# Nanobody mutations at the surface of a DUF493 protein

The target was a DUF493 domain-containing protein from a Saprospiraceae bacterium.

Target sequence: MDSPNKDTSNFRKLLAEEISWPHVYMFKFIVPANLDKEAQIIELFPADSEVSFRSSRTGKYTSITIKSLMNTPDEVLDLYKKAAEIEGVTSL

Starting nanobody, numbered sequentially along the chain: EVQLVESGGGLVQAGGSLGLSCSASGLTSPAILSGWYRQAPGKQREFVARITRNGVTDYADTVKGRFTISRDNAKNTVYLQMNSLKPEDTAVYYCSSVGSGFTEYWGQGTLVTVSS

The two are predicted to dock like this:
Amino acid sequence: MDSPNKDTSNFRKLLAEEISWPHVYMFKFIVPANLDKEAQIIELFPADSEVSFRSSRTGKYTSITIKSLMNTPDEVLDLYKKAAEIEGVTSL
Amino acid sequence: EVQLVESGGGLVQAGGSLGLSCSASGLTSPAILSGWYRQAPGKQREFVARITRNGVTDYADTVKGRFTISRDNAKNTVYLQMNSLKPEDTAVYYCSSVGSGFTEYWGQGTLVTVSS
Repeated sequence: MDSPNKDTSNFRKLLAEEISWPHVYMFKFIVPANLDKEAQIIELFPADSEVSFRSSRTGKYTSITIKSLMNTPDEVLDLYKKAAEIEGVTSL
Repeated sequence: EVQLVESGGGLVQAGGSLGLSCSASGLTSPAILSGWYRQAPGKQREFVARITRNGVTDYADTVKGRFTISRDNAKNTVYLQMNSLKPEDTAVYYCSSVGSGFTEYWGQGTLVTVSS
């Protein structure tokens, strides 16, 4: 489980040791199902990132999967940090 | 200053087709994300479809294969093509768009009535 806030130095080390960079990293987010929150997540990433959506059965949440080329582990950590600032967003 | 106006609603027979448009005025750059929602009498408003600035689409399960969302950035217009319409598609259809400041804009809605 990706837990970017508590074990950032351990997560960074794992990324640096287990992955060759640059790497197409797959981010997954759960957001409240409204266009504002969905747009805020999408806009964190380069325009050429691969984006896909999945709505929950009840329609209360949207799962957003983003595949984006990352050059370093720090880019991944930065994006998780920025995503954590968006109210109601869960990083997976 | 930004206004969204839906058009194209009306009465249509079950099995028929209808195209909706959502024109934006006052929008100085393409919307980050746009969508269609619908609200039937006595029900909550529900998601129908969404489209990103780059053309990535997503649909509610209830409309997949029947509805198509598209956009024309030069005209600041979002479209919803509805095919194989069913009486349960009867609703007021609203468009929504998110601008560069993450402001969410809504239209006033257009009524679609599907008769059997």

Nothing here was measured: the structures were computed, and every statement about binding was inferred from them.

## The CDR2 and CDR3 loops

Asn54→Arg, in the binder's CDR2, was predicted to weaken binding relative to the starting design. Both side chains hydrogen-bonded to the backbone of target Ala47, and arginine also lay against that loop residue. The contacts did not explain the loss, and Asn54 stayed.

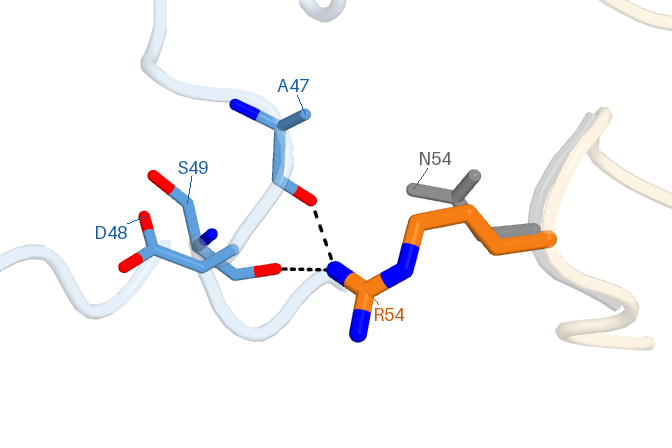
Asn54→Arg beside target Ala47, Asp48 and Ser49, with the old side chain in gray, the new one in orange and the target's residues in blue. Only one of the repeated predictions is pictured each time, with dashes for its possible hydrogen bonds; the text follows the consensus of the predictions, so the two can differ.

Glu104→Gln, in CDR3, was predicted to strengthen binding. The glutamate had only grazed target Leu35 and Asp36, whereas glutamine settled against Leu35, and binder Leu33 gained contact with target Ile42. Removing a negative charge near Asp36 may have relieved repulsion. This mutant became the best design so far.

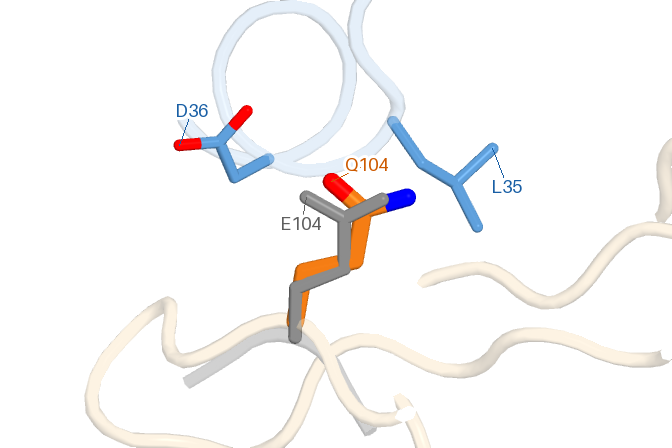
Glu104→Gln near target Leu35 and Asp36.

With Phe102→Gln, also in CDR3, predicted binding was much weaker. The ring had covered Ala39, Gln40 and Glu43 of the target helix. Glutamine still touched Gln40 and hydrogen-bonded to Glu43, but left Ala39. Binder Ile32 reached target Ile42, while binder Arg53 lost its salt bridge to Glu43, and binder Val98 and Gln104 lost contact with target Asp36 and Leu35, respectively. The new hydrogen bond apparently did not make up for the rearrangement, and the mutation was dropped.

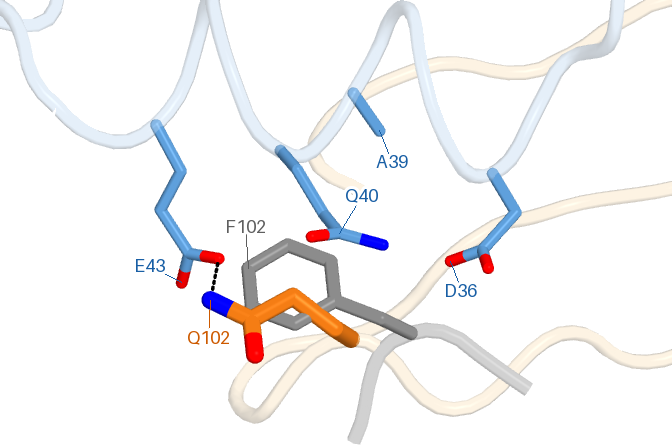
Phe102→Gln with target Asp36, Ala39, Gln40 and Glu43.

## Around target Leu35 and Glu38

Ser96→Val, at the base of CDR3, was predicted to be harmful. Serine had hardly reached target Leu35; valine pressed against it, as did binder Tyr37. Binder Gln104 exchanged its Leu35 contact for hydrogen bonds to target Asn34 and Asp36, and binder Leu33 lost target Ile42. The branched side chain may have shifted the fit along the helix. Serine was kept.

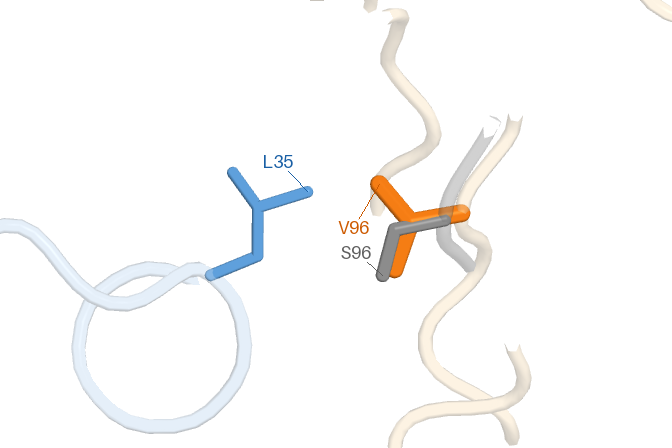
Ser96→Val next to target Leu35.

Arg50→Ala + Ser96→Leu + Gln104→His was predicted to weaken binding greatly. The complex could not be modelled with confidence, so the new contacts were unknown. In CDR2, Arg50 had formed a salt bridge with target Glu38 and rested on target Phe53. Alanine could not replace that chemistry, but either of the other mutations might also have done damage. All were discarded.

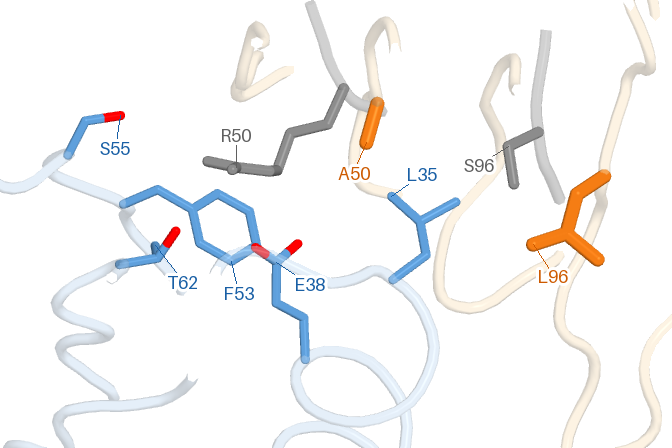
Arg50→Ala and Ser96→Leu with target Leu35, Glu38, Phe53, Ser55 and Thr62.

## The target strand and the far side of CDR3

For Val56→Asp + Asp58→Gly + Phe102→Gly, predicted binding was stronger than for the best design so far. In CDR2, Val56 had only skimmed the target strand, whereas aspartate lay against target Val51 and hydrogen-bonded to its backbone. The glycines gave up most of the contact that Asp58 had made with target Phe53 and that Phe102 had made with the helix.

Elsewhere, binder Ile32, Arg50 and Thr52 gained contact with target Ile42, Leu35 and Val51, respectively. The binder lost the same Arg53 salt bridge and the same Val98 and Gln104 contacts as with Phe102→Gln, so those losses were not decisive in themselves. A better seat on the strand may have helped, although no single mutation could be credited. All three were carried forward.

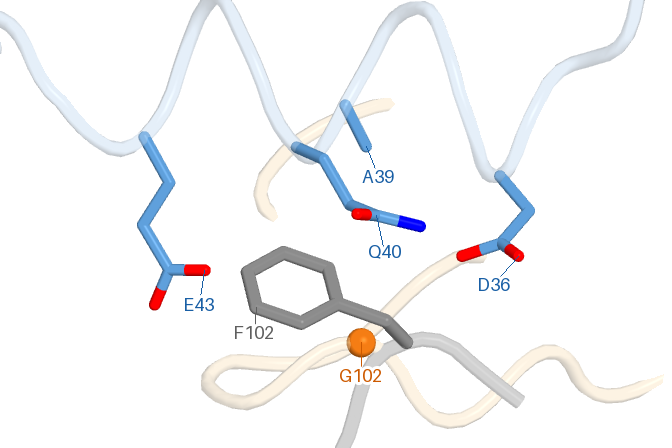
Phe102→Gly with target Asp36, Ala39, Gln40 and Glu43.

Thr103→Pro, in CDR3, was predicted to be helpful. Neither residue made lasting contact with the target, so the contacts offered no explanation. Proline restricts the backbone and may have held the loop in a suitable shape. This mutant became the best design so far.

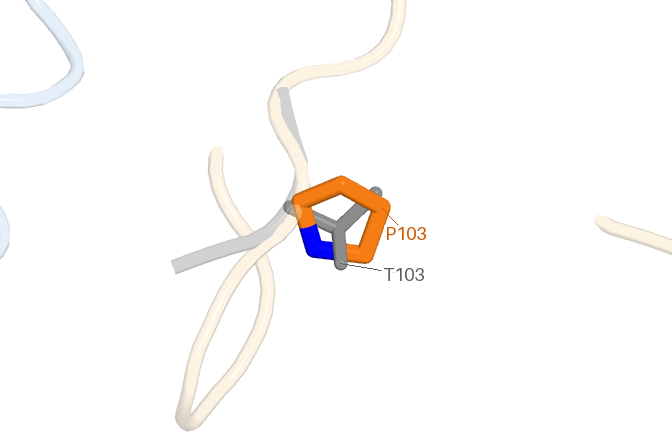
Thr103→Pro, with no target residue near enough to be drawn.

Gln104→Lys was predicted to weaken binding. By this stage the glutamine only brushed target Leu35 and Asp36, while lysine reached Asp36 and formed a salt bridge. Such a pair may not repay the cost of stripping water from its charges and restraining a flexible side chain. Neutral glutamine, now preferred over a charge of either sign, remained.

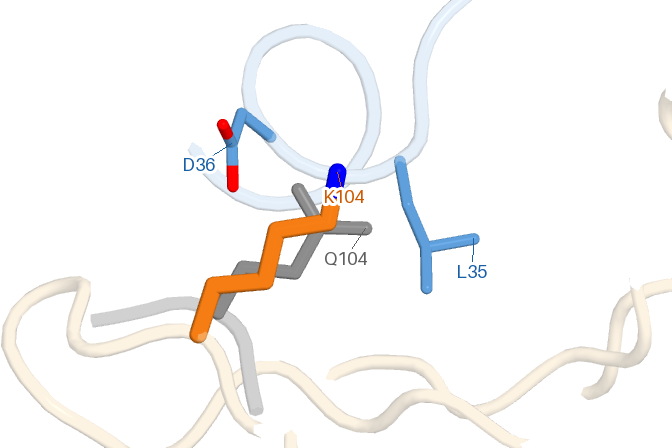
Gln104→Lys near target Leu35 and Asp36.

## The face formed by target Leu35 and Phe53

With Ser96→Ile, predicted binding was far weaker. Isoleucine made the contact with target Leu35 that serine had scarcely made, and binder Arg50 added packing against target Glu38. These gains did not account for the result, but the trend from serine through valine to isoleucine suggested little room for a branched hydrophobic group. Ser96 stayed.

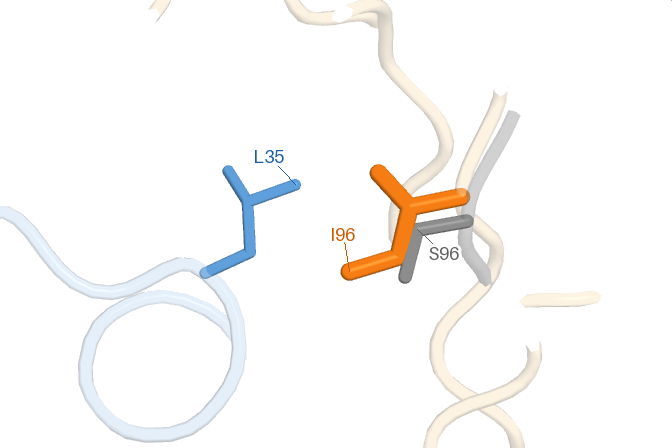
Ser96→Ile next to target Leu35.

Gly58→Ile was predicted to be very harmful. Glycine had been at the fringe of contact with target Phe53, and the mutant gave no reliable model of the complex. Isoleucine may have crowded the strand or strained CDR2, and it was not kept.

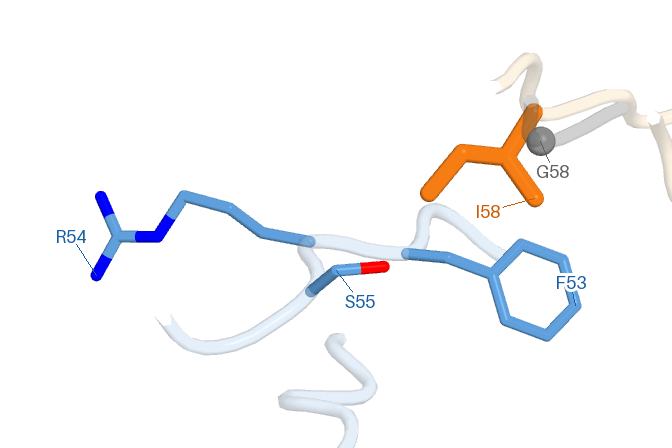
Gly58→Ile facing target Phe53, Arg54 and Ser55.

Leu33→Ile + Arg50→His + Asn54→Pro was predicted to weaken binding sharply. In CDR1, Leu33 had touched target Leu35, Glu38, Ala39 and Ile42; isoleucine exchanged Ile42 for Phe53. His50 kept target Phe53 but lost Leu35, and offered Glu38 a hydrogen bond in place of a salt bridge. Position 54 made only marginal contact before and after.

Binder Thr52 and Arg53 also came away from target Val51 and Ala47, and binder Asp56 lost its hydrogen bond to the Val51 backbone. The grip on both helix and strand seemed to have loosened, but the mutations' separate effects were unknown. None was retained.

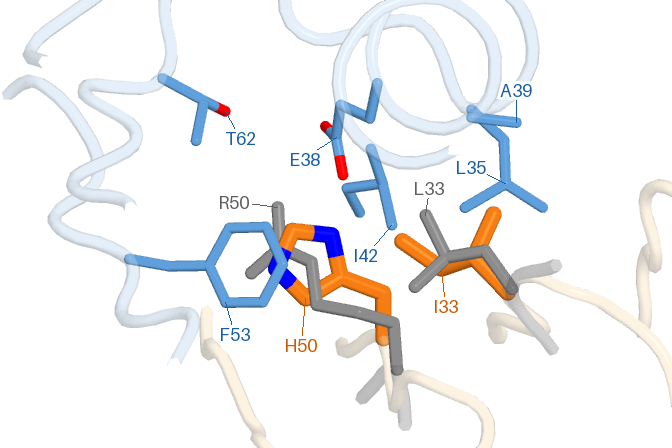
Leu33→Ile and Arg50→His with target Leu35, Glu38, Ala39, Ile42 and Phe53.

## Polar contacts across the interface

Asp56→Glu was predicted to be harmful. Glutamate preserved both the packing on target Val51 and the hydrogen bond to its backbone, and binder Asn54 regained its bond to the backbone of target Ala47. No lost contact explained the outcome, though the longer side chain may have been costlier to hold in place. Aspartate was kept.

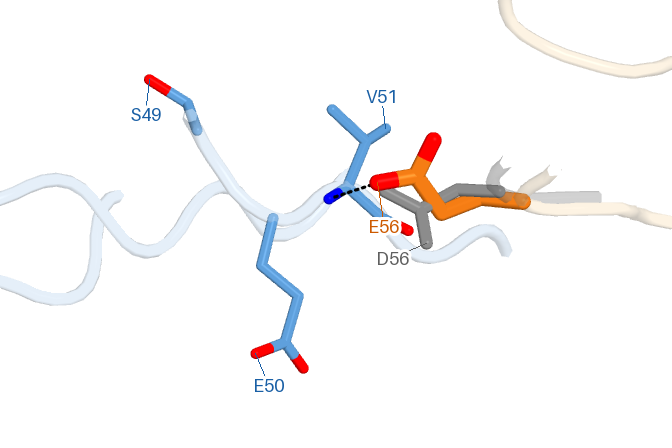
Asp56→Glu beside target Ser49, Glu50 and Val51.

Ser100→Pro, in CDR3, was predicted to be harmless, leaving binding about the same. Serine had hydrogen-bonded to target Glu43, which proline hardly touched. Either that bond contributed little or a stiffer loop compensated for it. The best design so far kept serine.

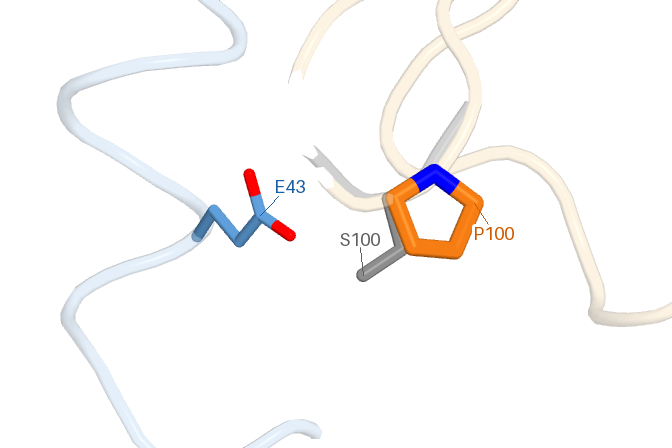
Ser100→Pro near target Glu43.

Arg50→Lys left predicted binding essentially unchanged. Like arginine, lysine lay against target Leu35 and Phe53 and formed a salt bridge with Glu38. This suggested that the site accepted either long, positively charged side chain. With nothing gained, Arg50 stayed.

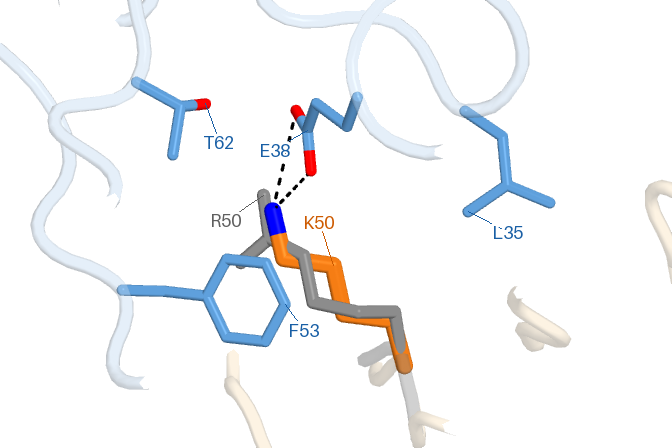
Arg50→Lys with target Leu35, Glu38, Phe53 and Thr62.

For Arg53→Lys, in CDR2, predicted binding was weaker. Arginine had rested on target Ala47, whereas lysine found no stable contact, although binder Asn54 again bonded to the Ala47 backbone. Since the charge was unchanged, arginine's reach or its flat guanidinium group probably mattered here, and it was retained.

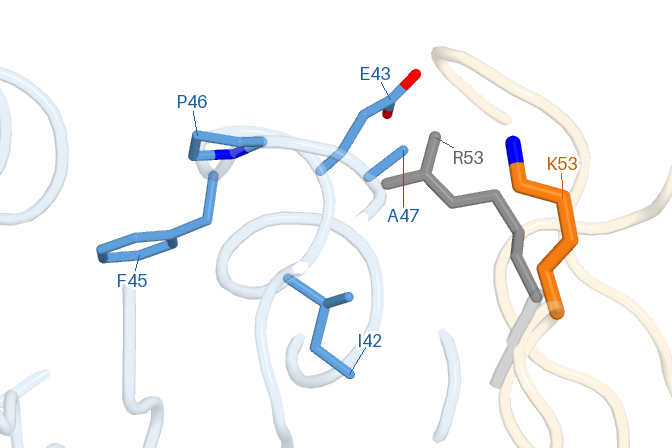
Arg53→Lys with target Ile42, Glu43, Phe45, Pro46 and Ala47.

## Packing along the strand and helix

Gly58→Phe was predicted to weaken binding. Where glycine had barely met the strand, the ring lay against target Phe53 and Arg54, and binder Arg53 gained a hydrogen bond to the backbone of target Ile42. Phenylalanine fared less badly than the smaller isoleucine, so size alone was no explanation. Glycine's backbone freedom may have mattered, and it stayed.

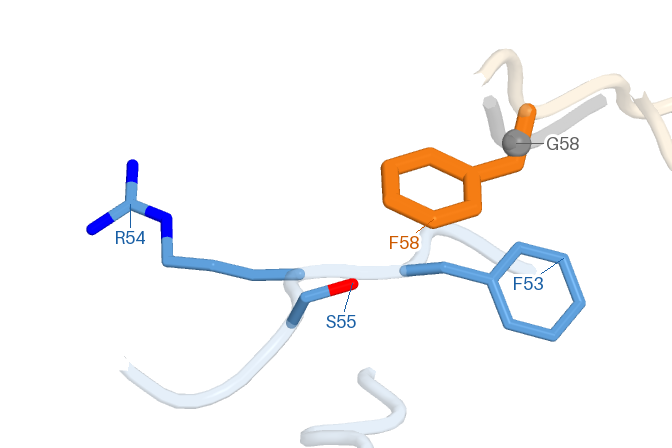
Gly58→Phe facing target Phe53, Arg54 and Ser55.

With Asp56→Ala + Ser100→Arg + Gly102→Phe, predicted binding was much weaker. Ala56 still touched target Val51 but could not hydrogen-bond to its backbone. Arg100 turned serine's hydrogen bond with target Glu43 into a salt bridge, and the restored Phe102, like the glycine, made no persistent contact.

Binder Asn54 bonded to the backbone of target Ala47, but binder Thr52 and Arg53 lost target Val51 and Ala47, and the backbone of binder Gly101 lost its bond to Glu43. A looser hold on the strand was one plausible cause among several, and all three mutations were dropped.

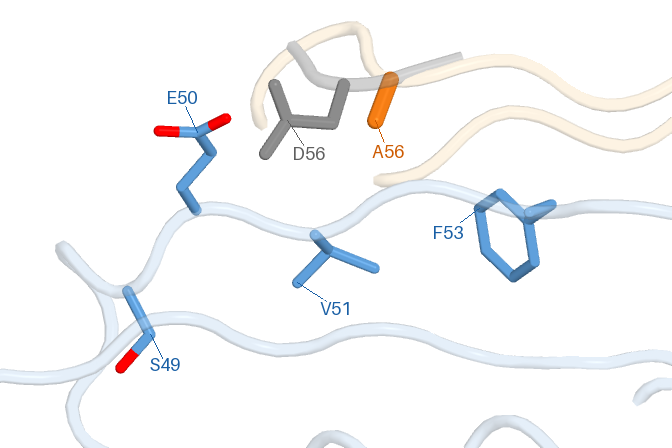
Asp56→Ala with target Ser49, Glu50, Val51 and Phe53.

Leu33→Phe was predicted to be severely harmful. Leucine had fitted among target Leu35, Glu38, Ala39 and Ile42, and with phenylalanine no dependable binding arrangement emerged. The rigid ring was probably too large for this site, and leucine was kept.

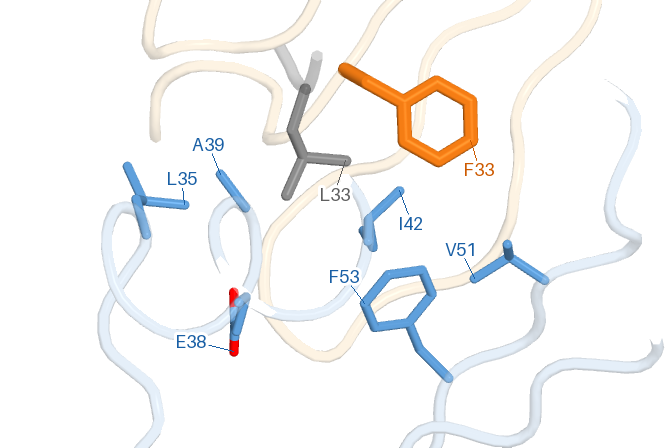
Leu33→Phe among target Leu35, Glu38, Ala39, Ile42, Val51 and Phe53.

## The interface as a whole

The best design overall carried Val56→Asp + Asp58→Gly + Phe102→Gly + Thr103→Pro + Glu104→Gln. Its interface was modelled confidently, and its predicted binding was far stronger than that of the starting nanobody.

Final sequence: EVQLVESGGGLVQAGGSLGLSCSASGLTSPAILSGWYRQAPGKQREFVARITRNGDTGYADTVKGRFTISRDNAKNTVYLQMNSLKPEDTAVYYCSSVGSGGPQYWGQGTLVTVSS

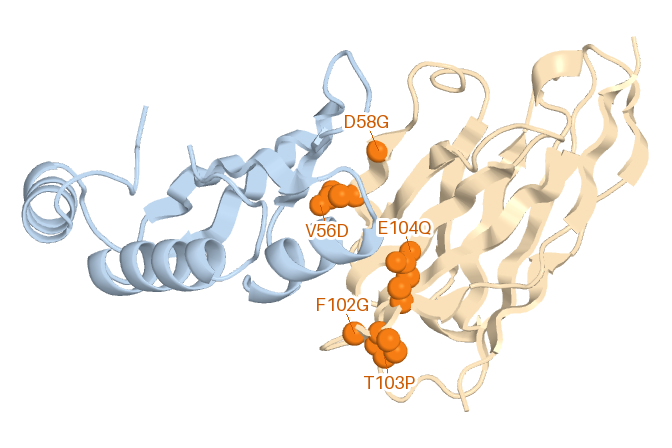
The final complex, with the target in pale blue, the binder in pale orange and the side chains that differ from the start as orange spheres.

On the target helix, the predictions favored aliphatic packing. Binder Ile32, Leu33 and Val98 together covered target Leu35, Ala39 and Ile42, with leucine strongly preferred to phenylalanine at position 33. Binder Tyr37 hydrogen-bonded to the Leu35 backbone, while Ser100 and the Gly101 backbone met target Glu43, although the serine was replaceable.

Toward the strand, the predictions favored arginine or lysine at binder position 50, pairing with target Glu38 while touching Leu35 and Phe53. Binder Thr52 covered target Val51 and Phe53, the short Asp56 bonded to the Val51 backbone, and Arg53 suited the target loop at Ala47 better than lysine did.

Around these contacts, the predictions favored binder Gly58, Ser96, Pro103 and a neutral Gln104, with Gly102 supported only in combination. They argued against large hydrophobic groups at binder position 58, branched ones at 96, arginine at 54, glutamine at 102 and either charge at 104. On this target, an added contact or salt bridge was not enough to make predicted binding stronger.